# Minibinder swaps against a DUF4123 domain-containing protein

Target, a DUF4123 domain-containing protein: MQRYVLVDASARPDTPQALRYYLQDLPHRSLFARQPEAEHADLGPWLVQLPEFGQAPVEGWLRALEQGHPAVAWLDSAGDFDAVFDHLETCLDLRRPNGTLALLRYWDGRVFVRLQRILTANQRLQLLGPIERWRTRVLGEDVVVSLSATDGQENCDA

Starting minibinder: MEDFFELLEDLEEEDSKNGVVVKGPNGRIYLIATPRSDSKNITKKDFIIEESDEDIEFLKELLK

Here is the predicted structure of the unmutated complex.
């Protein structure tokens, strides 16, 4: 099981600089790197692969960040970095009934909480894709969605 | 791979001041997305969604 974190680089003015400092030796890429937002990719959501065992220094910084900002999601997946990244990239676009696109902001913890109330179970599984556990912190509460916990039961826990 | 996100076809949605909202359970409004405009008009403000005290209270209700 591989560990990833999804971080909103717009959370604080210093976030892109902090990420560039901490992530020199970890796989990472902005979800906006191949998107219309590419000129501002450093302000988008970044996917980071964490060590399977132990902890990287960036994790302490991110745990501090998530106390005040709904900007951090901790992900577990059996997929490699490219599999997780490509999946999350495909989840950015929502096709609207009028034929235009919307940008689904699932990396924002507030949005993630709302999605748990409006997505069907199948749609929730499609958002997760190769992701087996998604944990984020919103208003001081942890929100966890896990494939093992969602069989026949809604995961409403914070 | 098929487009996962024809999701909004099953939900009532509309533009609002702060983005794209979806009418969900009990007729409540859920802000989940922003319009995807051309790249020329993207600014730093487009990456930050500010929410009112009322939105925060609704979010607290969802977390209970």
């Amino acid at each position: 099981m591989q560990r990833y974190v999804l971080v909103d680089a717009s959370a604080r003015p210093d976030t892109p600089q902090a990420l560039r400092y901490y992530l020199q030796d970890l796989p990472h890429r902005s979800l906006f790197a191949r998107q219309p937002e590419a000129e501002h990719a450093d302000l988008g959501p970044w996917l980071v692969q964490l060590p399977e065992f132990g902890q990287a220094p960036v994790e302490g910084w991110l745990r501090a960040l998530e106390q005040g900002h709904p900007a951090v999601a901790w992900l577990d997946s059996a997929g490699d970095f490219d599999a997780v990244f490509d999946h999350l990239e495909t989840c950015l676009d929502l096709r609207r009934p009028n034929g235009t696109l919307a940008l689904l902001r699932y990396w924002d913890g507030r949005v993630f909480v709302r999605l748990q109330r409006i997505l069907t179970a199948n749609q929730r599984l499609q958002l997760l894709g190769p992701i087996e556990r998604w944990r984020t912190r919103v208003l001081g509460e942890d929100v966890v969605v896990s494939l093992s916990a969602t069989d026949g039961q809604e995961n409403c826990d914070a | 791979m098929e487009d996962f996100f024809e999701l909004l076809e099953d939900l009532e949605e509309e533009d609002s001041k702060n983005g794209v909202v979806v009418k969900g359970p009990n007729g409540r409004i859920y802000l989940i997305a922003t319009p995807r405009s051309d790249s020329k008009n993207i600014t730093k403000k487009d990456f930050i969604i500010e929410e009112s005290d009322e939105d925060i209270e609704f979010l607290k209700e969802l977390l209970k």

All structures and binding effects described here were computed, not measured.

## 1. Glu6 to Asp

Swapping Glu6 to Asp in the binder's N-terminal loop left predicted affinity flat. Asp6 turned a glancing contact with target Arg95 into a salt bridge, but binder Phe4 and Leu7 lost packing on target Cys91 and Gln123, perhaps cancelling the gain. The starting design remained the parent.

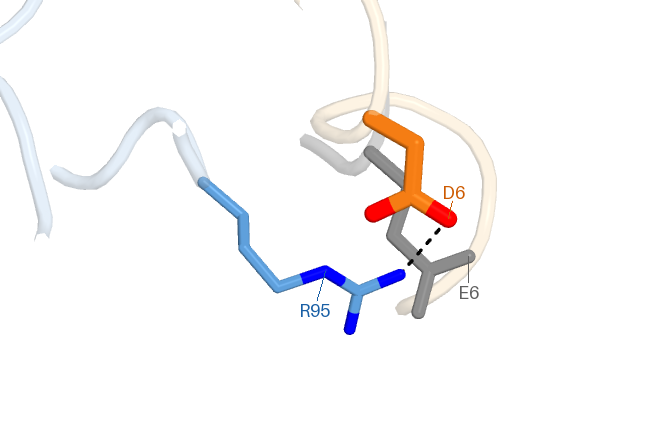
Glu6 to Asp beside target Arg95, with the old side chain gray, the new one orange and the target blue. These views use one predicted model apiece and draw its polar contacts as dashes; the text follows the consensus of the predictions, so the two can differ.

## 2. Pro25 to Lys

With Pro25 to Lys in the binder's second strand, modelled affinity was neither gained nor lost. Proline had rested on target Ile118, whereas lysine made a backbone hydrogen bond with target Asp157 and packed against Ala158. Binder Phe4 and Leu7 again lost packing, and the swap was not kept.

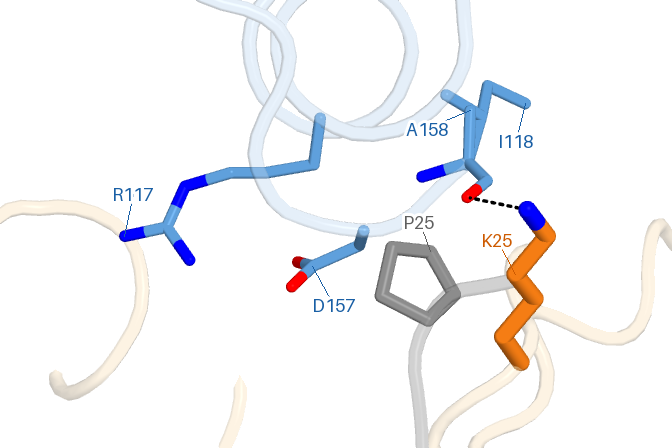
Pro25 to Lys, with target Arg117, Ile118, Asp157 and Ala158.

## 3. Val20 to Asn

The Val20 to Asn mutant, also in the second strand, was predicted to perform worse than the parent. Valine had lain against target Arg96 and Ala102, where polar asparagine found no lasting contact. Binder Glu13 and Asp15 also lost their salt bridges to Arg96, suggesting that valine helped position that arginine.

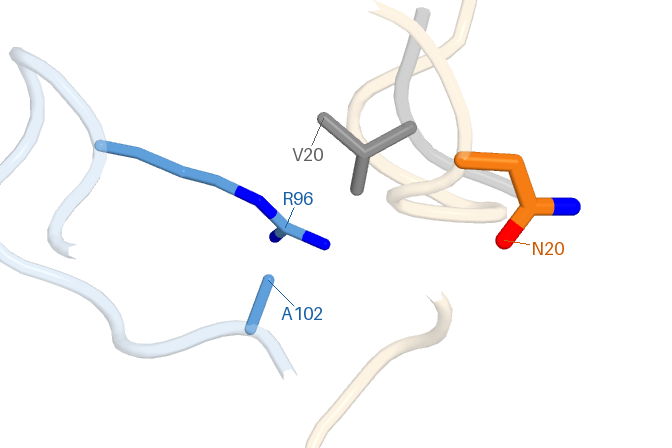
Val20 to Asn, with target Arg96 and Ala102.

## 4. Glu13 to Gln

Changing Glu13 to Gln in the binder's first strand sharply reduced computed binding. Glutamine still touched target Pro97 but lost both the packing and the salt bridge with Arg96, so the negative charge probably mattered. Farther away, binder Ser39 and Ile42 lost contacts with target Pro36, Glu37 and His40.

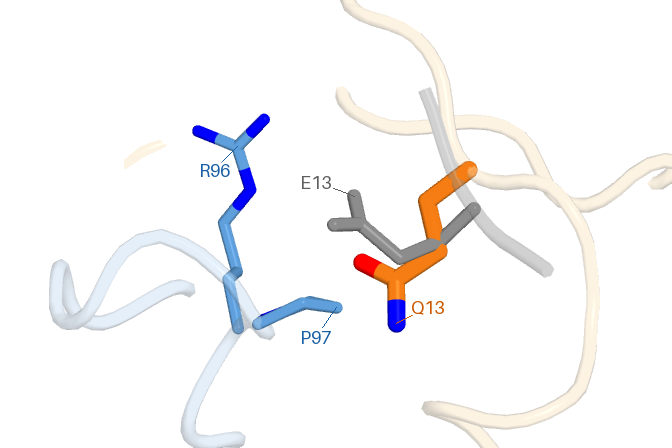
Glu13 to Gln, with target Arg96 and Pro97.

## 5. Val20 to Tyr

With Val20 to Tyr, the binder was predicted to hold the target less tightly. Tyrosine kept the packing on target Arg96 and Ala102 and added a hydrogen bond to Arg96, but binder Glu13 and Ser39 came off target Pro97 and Pro36. Together with the asparagine result, this suggested a site suited to a compact nonpolar side chain.

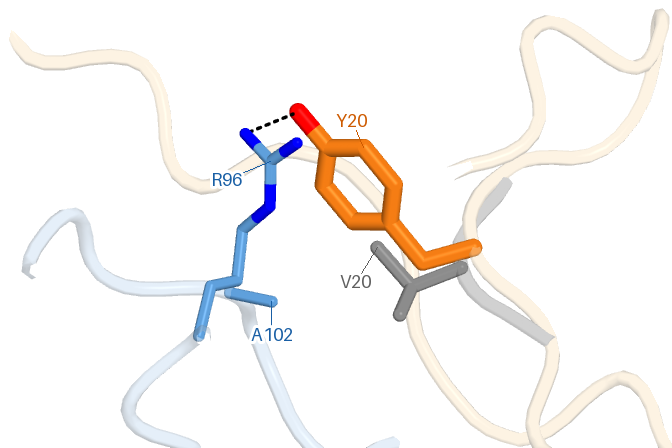
Val20 to Tyr, with target Arg96 and Ala102.

## 6. Leu62 to Ile

Leu62 to Ile, in the binder's helix, was modelled as looser than the parent. Isoleucine stayed against target Val113 and Arg117 but lost the packing on Arg114 and the backbone hydrogen bond to Arg117. Branching closer to the backbone may have spoiled the fit.

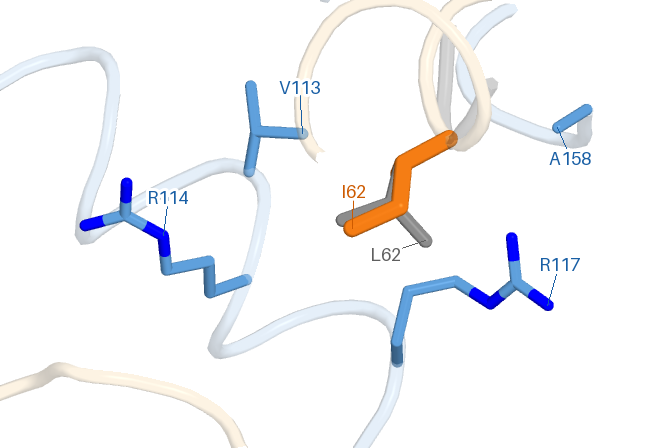
Leu62 to Ile, with target Val113, Arg114, Arg117 and Ala158.

## 7. Thr34 to Trp

Swapping Thr34 to Trp in the binder's third strand sent predicted affinity down. The backbone hydrogen bond with target Leu103 survived, while packing moved from Arg105 to Leu103. Binder Ile32 lost its backbone bond with target Arg105 and its contact with Leu104, so the bulky ring may have disturbed the strand pairing.

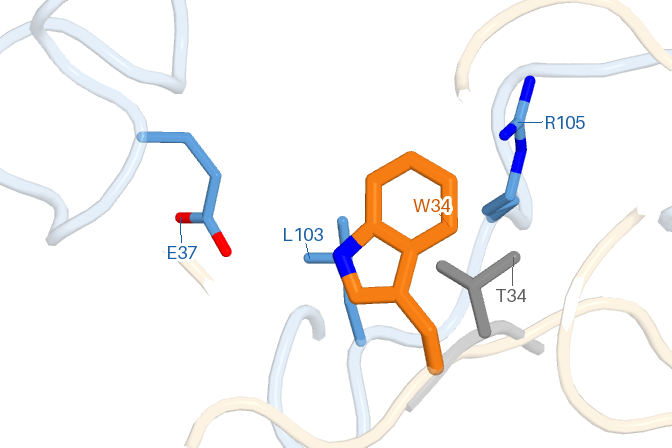
Thr34 to Trp, with target Glu37, Leu103 and Arg105.

## 8. Arg36 to Glu

Arg36 to Glu, in the loop after that strand, caused a large loss of predicted affinity. Arginine had formed salt bridges with target Glu37 and Asp93, hydrogen-bonded to Gln35 and the Leu101 backbone, and lain along Leu101, Ala102 and Leu103. The mutant could not be placed reliably on the target, although repulsion from the two acids was a plausible contributor.

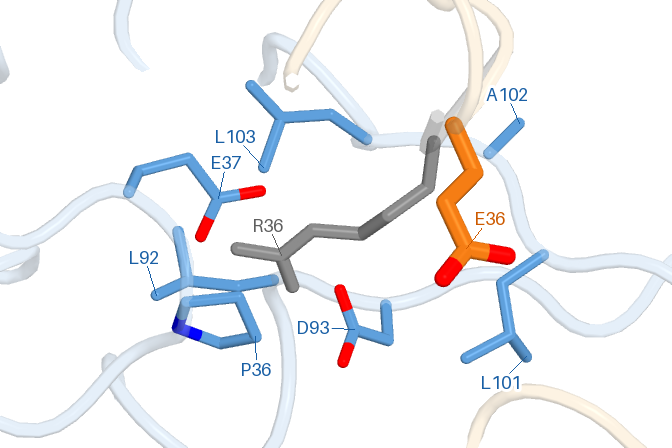
Arg36 to Glu, with target residues including Glu37, Asp93 and Leu101.

## 9. Glu51 to Gln

The Glu51 to Gln mutant, in the loop before the binder's helix, fared worse than the parent in the predictions. Glutamine still leaned on target Arg110 but lost the salt bridges to Arg110 and Arg114. Since the two side chains are similar in shape, charge was the likely difference.

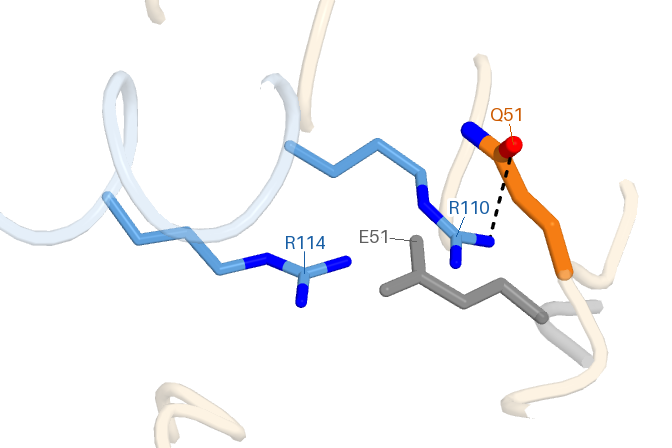
Glu51 to Gln, with target Arg110 and Arg114.

## 10. Phe5 to Tyr

Changing Phe5 to Tyr in the binder's N-terminal loop greatly improved computed binding, and this mutant became the parent. Tyrosine kept the packing on target Asp93 and Leu94, extended it to Arg95 and Leu101, and hydrogen-bonded to Arg95 through both backbone and side chain. Binder Met1 and Phe4 gained contacts with target Gln126, suggesting that the added hydroxyl helped seat the whole segment.

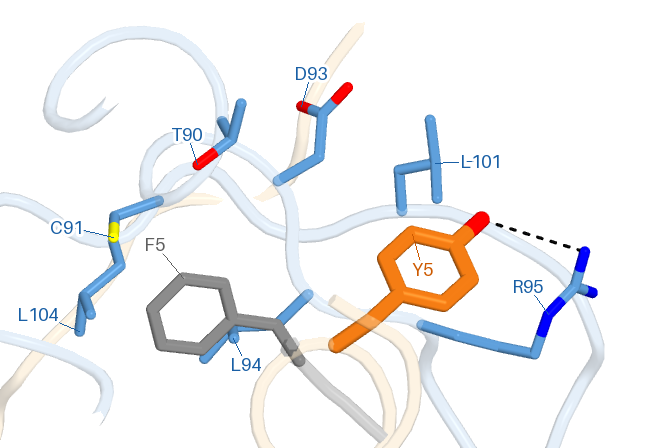
Phe5 to Tyr, with target residues including Asp93, Leu94, Arg95 and Leu101.

## 11. Arg36 to Gln

With Arg36 to Gln, the binder was predicted to bind far less tightly than the new parent. Again no trustworthy placement emerged, leaving the new contacts unknown. Neutral glutamine would not repel target Glu37 and Asp93, so losing arginine's charge and reach was the better explanation for both swaps at this position.

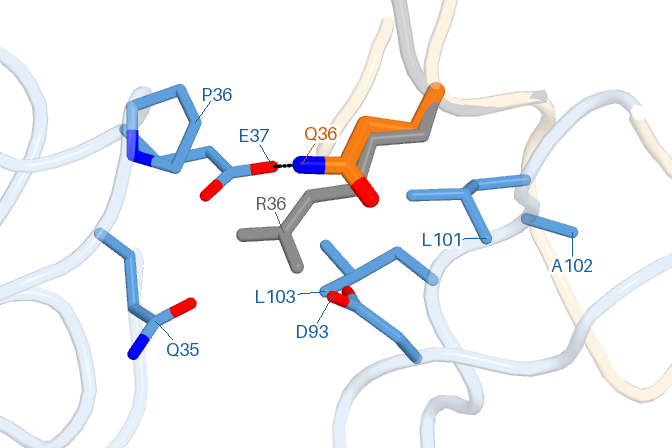
Arg36 to Gln, with target residues including Gln35, Glu37 and Asp93.

## 12. Ala33 to Ser

Ala33 to Ser, in the binder's third strand, was modelled as much looser than the parent. Both residues only grazed the target around Ala102, Leu103 and Arg105, so local contacts did not explain the drop. Elsewhere, binder Phe4 lost its packing on target Leu94 and its backbone hydrogen bond to Gln126.

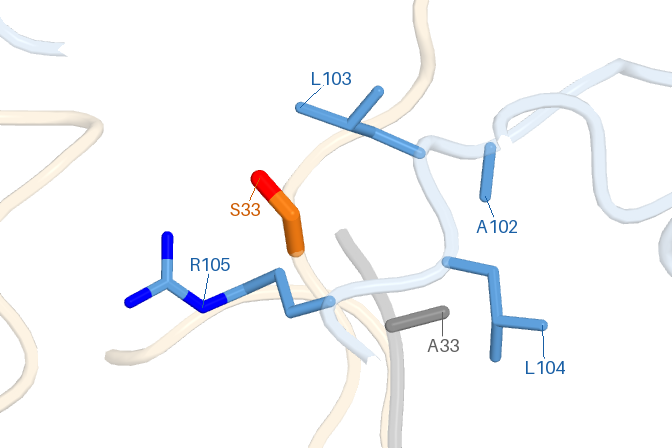
Ala33 to Ser, with target Ala102, Leu103, Leu104 and Arg105.

## 13. Ser37 to Lys

Swapping Ser37 to Lys in a binder loop raised predicted affinity, giving a new parent that carried both Tyr5 and Lys37. Serine had made no stable target contact, lysine merely brushed target Pro36, and binder Phe47 lost a backbone hydrogen bond to target Arg105. These contacts did not account for the gain.

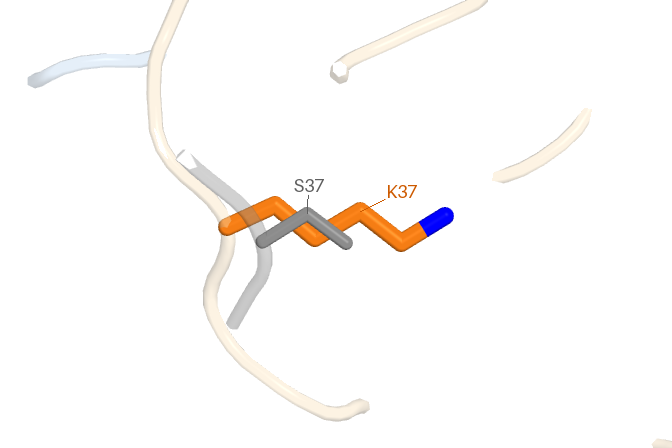
Ser37 to Lys, with no target residue near enough to be drawn.

## 14. Asp15 to Asn

As a result of Asp15 to Asn in the binder's first strand, much predicted affinity was lost. The salt bridge with target Arg96 disappeared, binder Val20 came off the same arginine, and binder Phe4 lost contacts too. As with Glu13, an amide seemed a poor substitute for an acid facing Arg96.

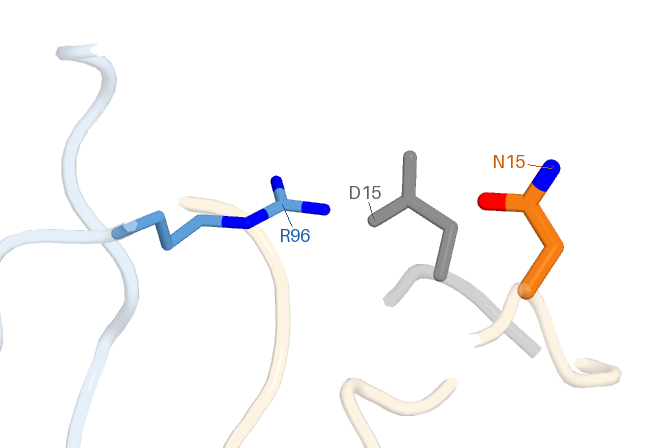
Asp15 to Asn, with target Arg96.

## 15. Glu2 to Ile

The Glu2 to Ile mutant, near the binder's N-terminus, was predicted to perform worse than the parent. Glutamate had touched target Thr120 and made a backbone hydrogen bond to Gln126, whereas isoleucine only rested against Gln126. Binder Leu31 also lost its backbone bond to target Arg114, and both missing bonds may have contributed.

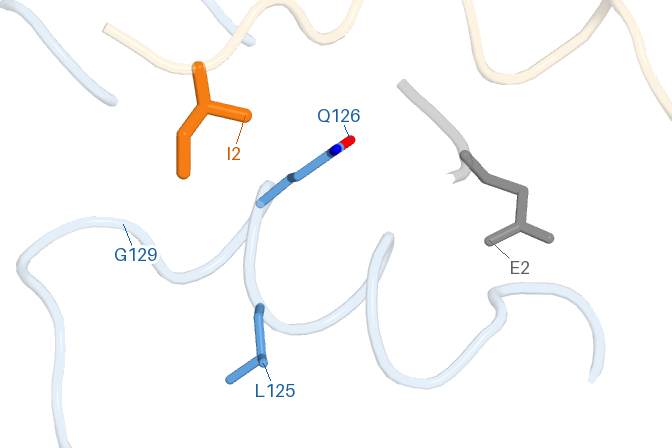
Glu2 to Ile, with the old binder overlaid on the new pose beside target Leu125, Gln126 and Gly129.

## 16. Glu51 to Trp

Changing the binder's loop residue Glu51 to Trp reduced computed binding. Tryptophan spread across target Arg110, Val111 and Arg114 but gave up both salt bridges, while several backbone hydrogen bonds elsewhere were rearranged. Broader packing apparently could not replace the charge, consistent with the glutamine mutant.

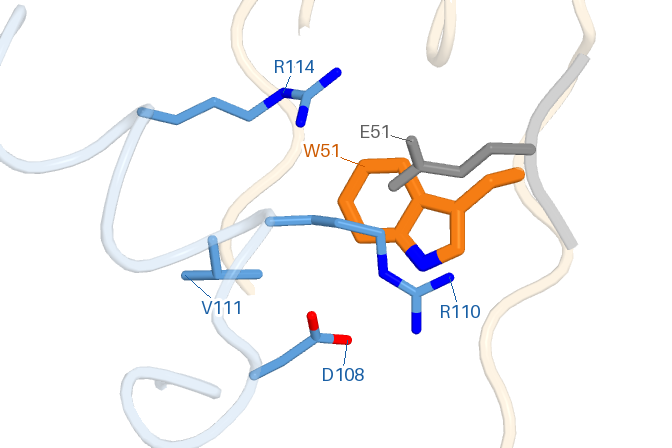
Glu51 to Trp, with target Asp108, Arg110, Val111 and Arg114.

## 17. Tyr5 to Phe

With Tyr5 to Phe, the binder was expected to bind less tightly than the parent. There, tyrosine had packed against target Asp93, Arg95 and Leu101 and paired with the Arg95 backbone, whereas phenylalanine only skimmed Arg95. Binder Glu2 and Phe4 lost their backbone bonds to target Gln126, again suggesting that tyrosine helped seat the N-terminal loop.

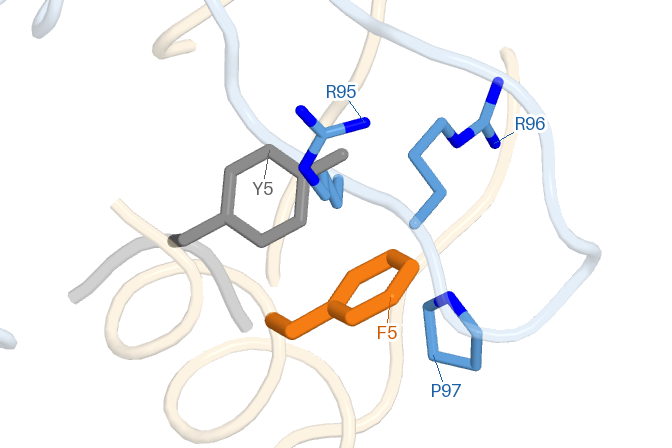
Tyr5 to Phe, with the old binder overlaid on the new pose beside target Arg95, Arg96 and Pro97.

## What the predictions favored

The best design carried Phe5 to Tyr and Ser37 to Lys. It was predicted to bind far better than the starting design, with a confidently modelled interface.

Final minibinder: MEDFYELLEDLEEEDSKNGVVVKGPNGRIYLIATPRKDSKNITKKDFIIEESDEDIEFLKELLK

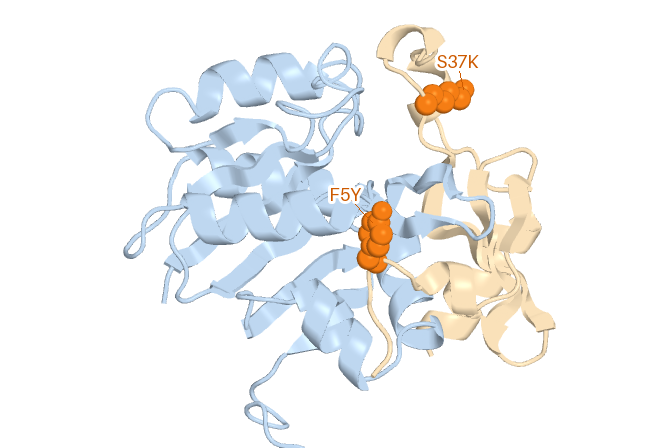
The final complex, with the target pale blue, the binder pale orange, and Tyr5 and Lys37 as orange spheres.

The predictions favored matched charges: binder Arg36 against target Glu37 and Asp93, binder Glu13 and Asp15 against target Arg96, and binder Glu51 against target Arg110 and Arg114. They also preferred tyrosine at binder position 5, compact nonpolar valine at 20 and leucine at 62. Glutamate at 2, alanine at 33 and lysine at 37 beat the alternatives tried, for less clear reasons.

Binder Ile32 and Thr34 paired with the backbone of target Arg105 and Leu103, while binder Phe4, Phe47, Leu59 and Leu63 supplied broad hydrophobic packing that no swap tested directly. The changes to avoid, by these predictions, were neutralizing or reversing the paired charges, putting large rings at 20 or 34, and placing polar side chains at 20 or 33.